The target was a DUF985 domain-containing protein from unclassified Opitutae, possibly a single domain of it: MPTEDTFISSTGRPLPPAAVAWIRHFKMERIPQEGAWFAPAFQSDETIAAGSFSARYPTPRLAYNSIYGVQTTDDFSGLHRLRSDELWHHYEGSPVQSLMLYPDGHGEISVLGHDLAAGQRPQWRVPRGVWQGSRPLGGDAACALIGNSMAPGFDYGDFEIGYREELQAQYLAFSDLIAELTRDEHGRRRDER

The starting design was a 63-residue minibinder: MKYDEETGLVDYEEFESAEEAKKYLEELLKEAREEGNYRVAFNAKMYLAFLEEHWKYALERKK

Computed backbone of the complex, before any changes:
């Protein structure tokens, strides 16, 4: 049900005005589990048959899809991983810091943005199987308009949310940033421990 | 079947018109949101956004 409270962050704070303008323009919705906001950008009408592209895909996938996204300081992309590569595109606003955590145990920090002299890049790729999380830089008013593209197209069967305690145990050097890029609802997996 | 829950795919040949498909997908989205089924809600939203384009190309290109 629509309410005037649509433009409140996940922590109950008002969203920055630029983020509100983008969310209204694109009619964005909150992203479950990962966080942040999205709207459809493109979707292929072509299907890749199960197993024909790779054994990683036990069911068919669309050839590609993409979304527009908005991140704010509170509504960030929580750590998760995907079965497919994901391209990130920066369109406007604050630079976005990304953490990538690789299966071999190493981690990498990158900045999506337009300041090439500062080492920012307006596009990057997160490889499949890599834990990824990201948040705009620049304090409480920070927000960014971005895009995400995937080939094969996104399916939630390929998605895994990351849990803070498990990731901190595996990637000790990034413990603080992992805490910043996970929400309390994903602090500890609720299985039998 | 119109929407295959196992694959997340829509079969446009199961509909007689784009308007029928739109109506079906709008109801699917509404039900998915009420149930908290975010996978189905995402898929329905994406298909709705591109229905007119896909309907035209998917059916005509197969002939």

The site centred on target strand residues Phe38, Pro40 to Gln43, Asn65 and Ile67. Around them lay the target's Glu29, Pro32 and Gln33, loops bearing Asp45, Pro60 and Leu62, and the stretch from Phe154 to Tyr156. The binder faced this surface mainly with its second helix.

None of these binders was made or assayed, and every structure and outcome is a computed prediction. Each mutant was built from, and compared with, the parent sequence, meaning the best design up to that point.

## Mutant 1: position 39

With p.Arg39Phe, the modelled interface deteriorated sharply. In the binder's second helix, Arg39 had formed a salt bridge with target Asp155 and rested against target Tyr156. Phenylalanine can pack against a ring but cannot pair with a carboxylate, so the lost charge was a likely cause. The mutant could not be placed reliably on the target and was discarded.

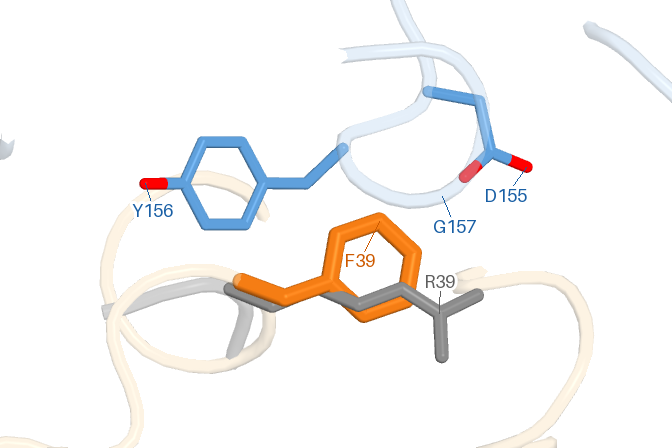
The p.Arg39Phe mutation near target Asp155, Tyr156 and Gly157, with the old side chain gray, the new one orange and target residues blue, as in all close-ups. Here and below, any dashes link polar atoms that lie close in one sampled model; the description keeps to bonds found in a majority of the models.

## Mutant 2: positions 33, 46 and 50

The modelled interface deteriorated with p.Arg33Lys + p.Met46Asn + p.Phe50Tyr. Binder Lys33, in the first helix, preserved the salt bridge to target Glu29. In the second helix, Met46 had reached target Pro40, Gln43, Asn65 and Ile67, whereas the shorter, polar Asn46 reached only Pro40. Binder Tyr50 gained hydrogen bonds to the backbone of target Ala41 and Phe42 but gave up packing on Pro40 and Gln43. Thinner packing may have outweighed those bonds, though no single mutation could be blamed.

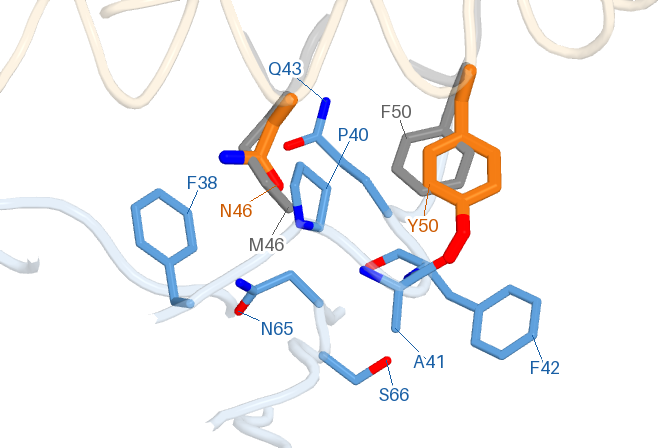
The p.Met46Asn and p.Phe50Tyr mutations beside target Phe38, Pro40 to Gln43, Asn65 and Ser66.

## Mutant 3: position 50

On its own, p.Phe50Met improved the modelled interface. The binder's Phe50 had lain across target Pro40 to Gln43, while Met50 touched only Phe42 and Gln43. A smaller footprint did not explain the gain, although a flexible hydrophobic chain may have fitted this strand more comfortably than a rigid ring. This mutant became the parent sequence.

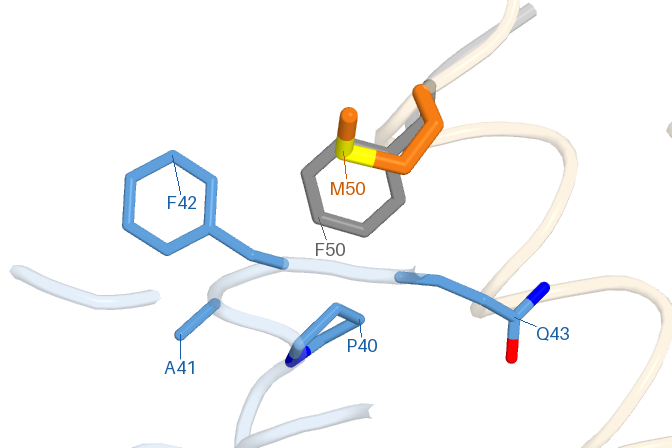
The p.Phe50Met mutation against target Pro40, Ala41, Phe42 and Gln43.

## Mutant 4: position 6

The p.Glu6Asp mutation left the modelled interface essentially unchanged. This binder loop residue only grazed target Thr59, before and after. Shortening it preserved the charge and apparently disturbed little, and the parent sequence kept Glu6.

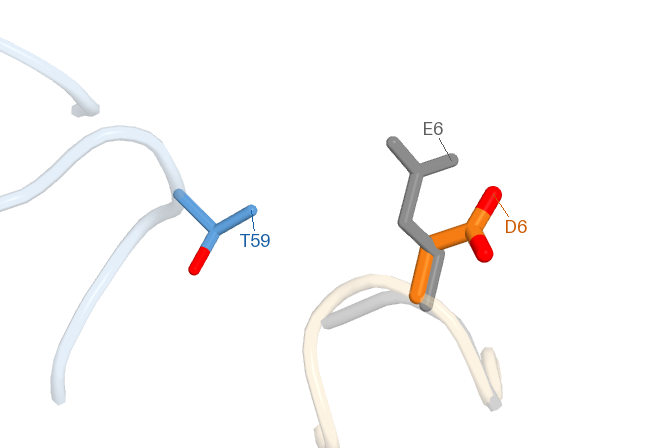
The p.Glu6Asp mutation near target Thr59.

## Mutant 5: position 47

With p.Tyr47Ile, the modelled interface held steady. Binder Tyr47, in the second helix, had brushed target Gln43 and Leu62, and Ile47 brushed only Gln43. Binder Leu9 also slipped off target Pro60. These contacts seemed to matter little, and the mutation was not carried forward.

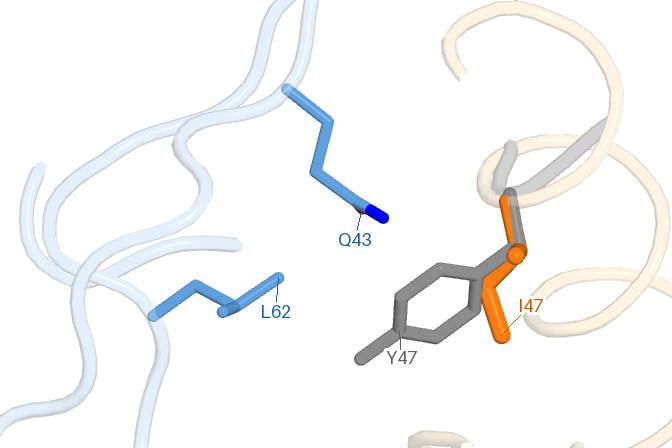
The p.Tyr47Ile mutation beside target Gln43 and Leu62.

## Mutant 6: position 45

A severe deterioration of the modelled interface followed p.Lys45Asp. Binder Lys45 had done double duty, laying its hydrocarbon stem against target Phe38 and Pro40 while its amine paired with target Glu29. Aspartate is too short to copy that packing and would probably repel the glutamate. No dependable binding arrangement emerged, and Lys45 stayed.

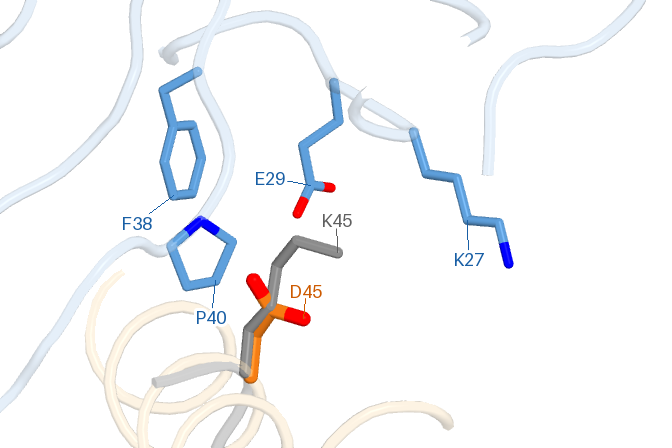
The p.Lys45Asp mutation, overlaid on the parent's pose, with target Lys27, Glu29, Phe38 and Pro40.

## Mutant 7: positions 42, 49 and 54

Under p.Phe42Tyr + p.Ala49Gly + p.His54Met, the modelled interface deteriorated greatly. Binder Tyr42 still met the target's aromatic cluster of Phe38, Phe154 and Tyr156, but brought a hydroxyl to it. Binder Gly49 all but lost alanine's contact with target Pro40, and glycine also tends to destabilize helices. Binder Met54 lay against target Ser44 and Asp45, without histidine's hydrogen bond to the target Gln43 backbone.

The unmutated binder Met46 also lost target Gln43 and Asn65. Any of these changes could have contributed, and the set was dropped.

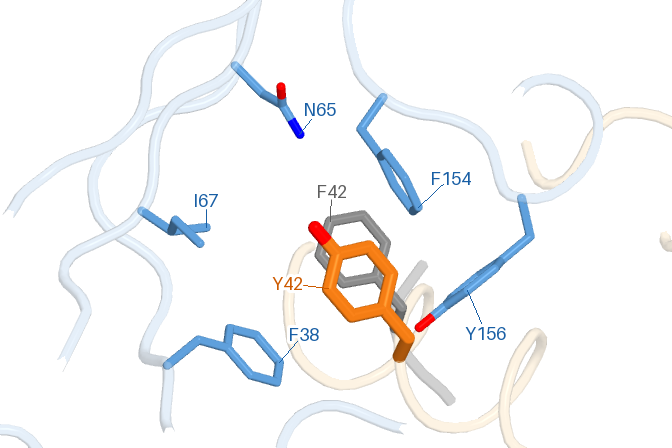
The p.Phe42Tyr mutation among target Phe38, Asn65, Ile67, Phe154 and Tyr156.

## Mutant 8: positions 45, 46 and 49

The combination p.Lys45Val + p.Met46Asn + p.Ala49Glu made the modelled interface deteriorate steeply. All three original binder residues had packed against target Pro40. Valine could not replace the salt bridge to target Glu29, asparagine lacked methionine's reach, and glutamate put bulk and charge where a methyl group had been. With no trustworthy model of the complex, these remained possible causes only, and the parent sequence stood.

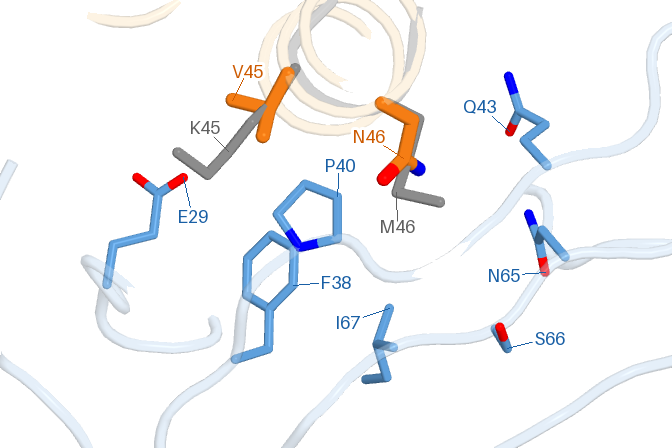
The p.Lys45Val and p.Met46Asn mutations, overlaid on the parent's pose, with target Glu29, Phe38, Pro40, Gln43 and Asn65 to Ile67.

## Mutant 9: position 57

The modelled interface improved with p.Tyr57Arg. Late in the binder's second helix, Tyr57 had scarcely reached target Asp45, whereas Arg57 formed a salt bridge with it. A long, positive side chain suited this acidic loop residue, and the new pairing probably explained the gain. Arg57 joined Met50 in the parent sequence.

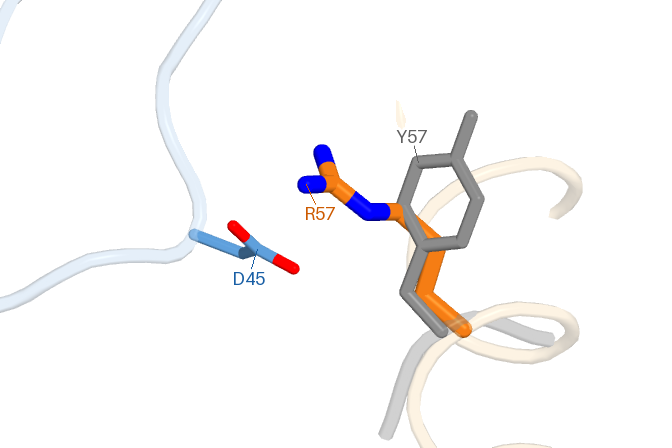
The p.Tyr57Arg mutation beside target Asp45.

## Mutant 10: position 9

After p.Leu9Tyr, the modelled interface deteriorated. Like leucine, the tyrosine in this binder loop packed against target Pro60 and Leu62. It also reached target Thr47 and hydrogen-bonded to the backbone of target Arg61. The contacts therefore offered no explanation for the decline, a reminder that touching more of a target need not help. Leu9 was retained.

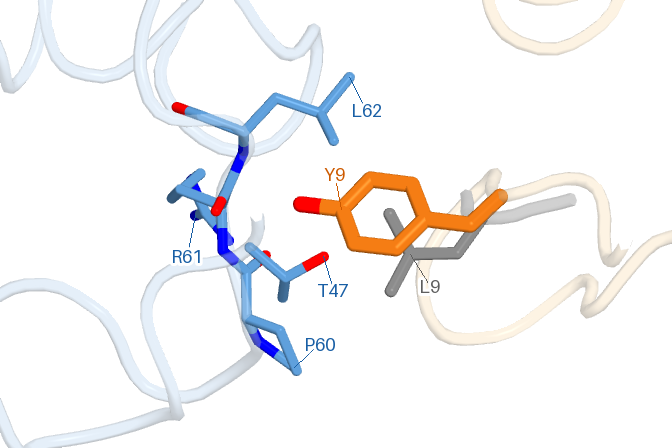
The p.Leu9Tyr mutation with target Thr47, Pro60, Arg61 and Leu62.

## Mutant 11: positions 33, 38 and 58

Together, p.Arg33Lys + p.Tyr38Ile + p.Ala58Phe improved the modelled interface. Binder Lys33 again maintained the salt bridge to target Glu29. In the second helix, Ile38 kept hydrophobic contact with target Pro32 and Tyr156 but gave up tyrosine's packing and hydrogen bond with target Gln33. Binder position 58 had no lasting contact with the target as either residue. The source of the gain was unclear, and all three mutations entered the parent sequence.

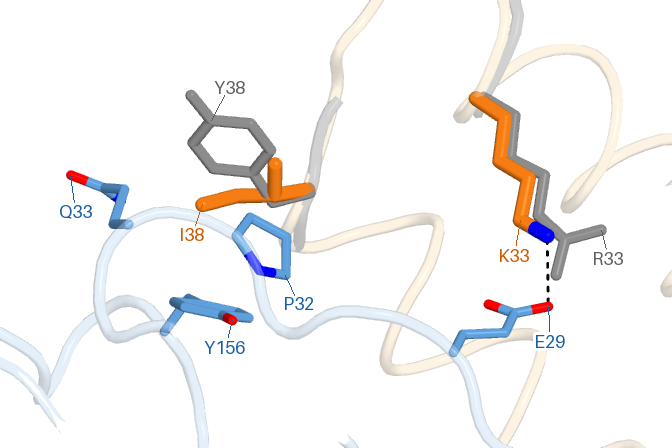
The p.Arg33Lys and p.Tyr38Ile mutations near target Glu29, Pro32, Gln33 and Tyr156.

## Mutant 12: position 42

The p.Phe42Leu mutation caused the modelled interface to deteriorate. Binder Leu42 still touched target Phe38, Phe154 and Tyr156, but binder Met46, a helical turn away, lost target Asn65 and Ile67. Leucine is hydrophobic but lacks a flat aromatic face, so it may have seated the helix differently. The parent sequence kept Phe42.

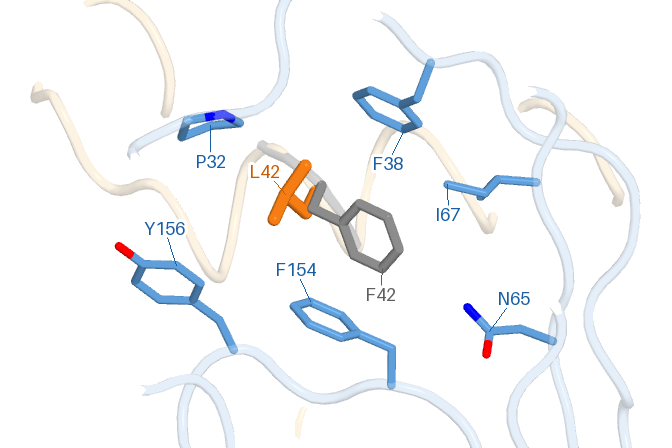
The p.Phe42Leu mutation among target Pro32, Phe38, Asn65, Ile67, Phe154 and Tyr156.

## Mutant 13: position 49

With p.Ala49Leu, the modelled interface deteriorated markedly. Binder Ala49 had sat against target Pro40. Leucine touched both Pro40 and Ala41, while binder Met46 lost target Ile67. The larger side chain probably acted as a wedge where helix and strand came close, and it was not kept.

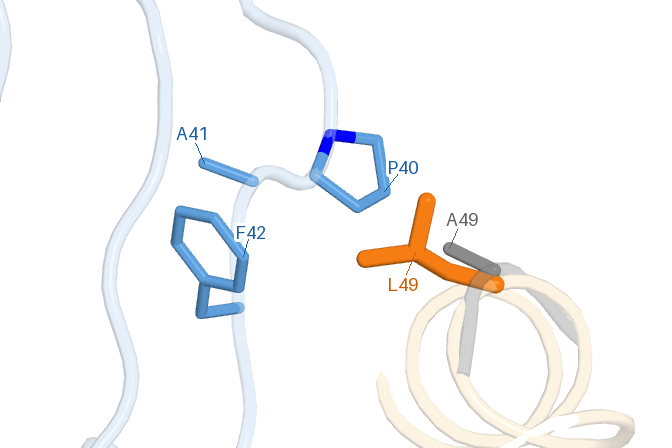
The p.Ala49Leu mutation against target Pro40, Ala41 and Phe42.

## Mutant 14: position 7

No appreciable change in the modelled interface came from p.Thr7Asp. Aspartate in this binder loop rested on target Pro60, as threonine had. Binder Met46 lost target Ile67 here too, which suggested that this loss alone could not explain the declines in other mutants. Thr7 remained in the parent sequence.

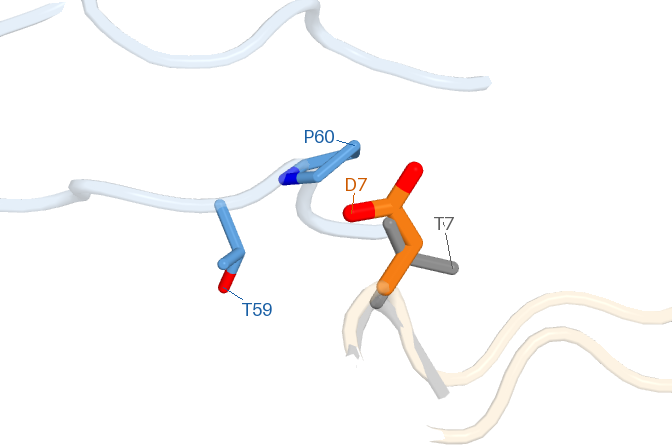
The p.Thr7Asp mutation near target Thr59 and Pro60.

## Mutant 15: positions 42, 43 and 46

The modelled interface deteriorated drastically with p.Phe42Lys + p.Asn43Gly + p.Met46Arg. Binder Phe42 and Met46 had packed against the target's aromatic cluster and neighbouring strands, where charged replacements would probably be costly to bury. Binder Asn43 had only skimmed target Asp155, though glycine could have loosened the helix. The mutant had no convincing placement in which to examine these possibilities, and it was set aside.

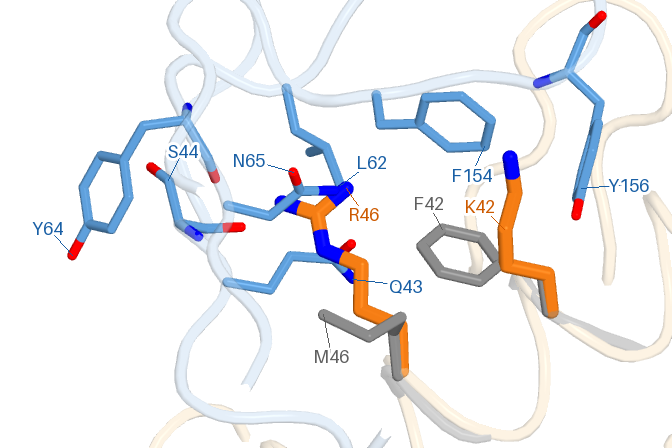
The p.Phe42Lys and p.Met46Arg mutations, overlaid on the parent's pose, with target Gln43, Ser44, Leu62, Tyr64, Asn65, Phe154 and Tyr156.

## Mutant 16: positions 38, 46 and 47

From p.Ile38Leu + p.Met46Gln + p.Tyr47Pro came a large deterioration of the modelled interface. Leucine reshaped the binder side chain that had met target Pro32 and Tyr156, and glutamine put a polar amide where methionine had reached across the target's strands. Binder Tyr47 had made little contact, but proline lacks the backbone NH a helix needs and may have bent it. The mutant's position on the target remained uncertain, the effects could not be separated, and none of the mutations was kept.

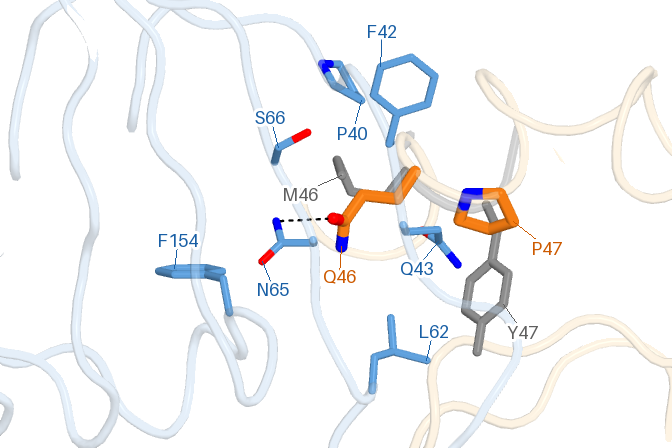
The p.Met46Gln and p.Tyr47Pro mutations with target Pro40, Phe42, Gln43, Leu62, Asn65, Ser66 and Phe154.

## Mutant 17: position 61

The modelled interface was much the same after p.Arg61Lys. Near the end of the binder's second helix, Arg61 had formed a salt bridge with target Asp45, which Lys61 hardly reached. Binder Arg57 already paired with that aspartate, perhaps making another partner dispensable. The parent sequence kept Arg61.

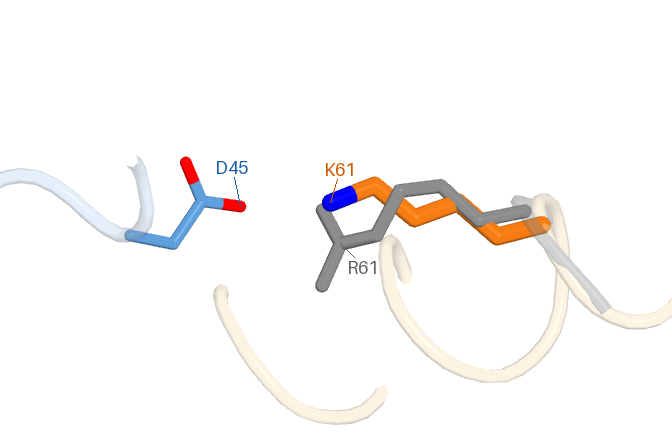
The p.Arg61Lys mutation beside target Asp45.

## Mutant 18: position 42

With p.Phe42Met, the modelled interface deteriorated substantially. Binder Met42 held on to target Phe154 and Tyr156 but traded target Phe38 for Pro32. Binder His54 gained packing on target Gln43, while Met46 lost target Asn65 and Ile67. As with leucine, a side chain without phenylalanine's shape seemed to shift the neighbouring packing, and the mutation was rejected.

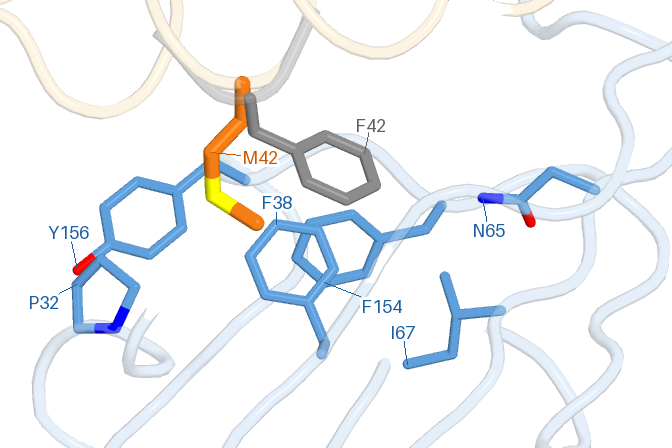
The p.Phe42Met mutation among target Pro32, Phe38, Asn65, Ile67, Phe154 and Tyr156.

## The best design and the target's preferences

The best design was mutant 11, which carried p.Arg33Lys + p.Tyr38Ile + p.Phe50Met + p.Tyr57Arg + p.Ala58Phe. Its interface was predicted with confidence and was greatly improved over the start.

Its sequence was: MKYDEETGLVDYEEFESAEEAKKYLEELLKEAKEEGNIRVAFNAKMYLAMLEEHWKRFLERKK

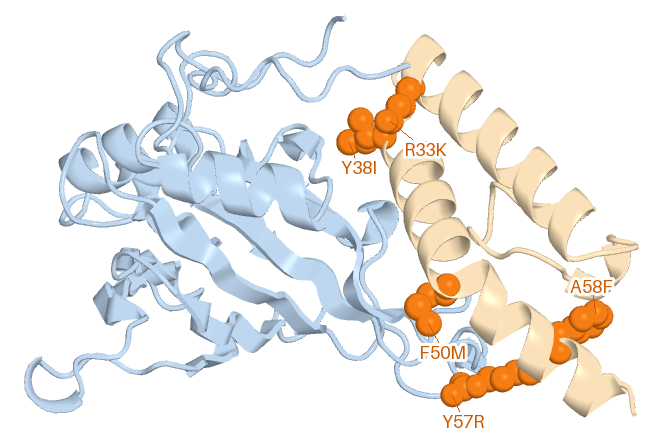
The whole final complex, with the target pale blue, the binder pale orange and side chains that differ from the start as orange spheres.

The predictions favored a closely fitted hydrophobic centre on the binder's second helix. Position 42 did best as phenylalanine, against target Phe38, Phe154 and Tyr156. Position 49 suited a small alanine against target Pro40, and position 50 preferred methionine to phenylalanine beside target Phe42 and Gln43. Binder Met46 reached across the strands, and every mutant replacing it fared worse, although it was never changed alone. Binder Ile38 and Leu9 packed at the edges, and His54 hydrogen-bonded to the target Gln43 backbone.

Around this centre, the predictions favored positive binder side chains facing the target's acids: Arg39 for Asp155, Lys45 for Glu29 and Arg57 for Asp45. Either arginine or lysine at binder position 33 also paired with target Glu29. Binder positions 6, 7, 47 and 61 tolerated the single substitutions tried.

The models argued against removing the positive charge at binder position 39 or reversing it at 45, replacing the ring at 42, and adding bulk at 49 or 9. Less directly, they discouraged polar or charged residues in the centre and glycine or proline in the binding helix.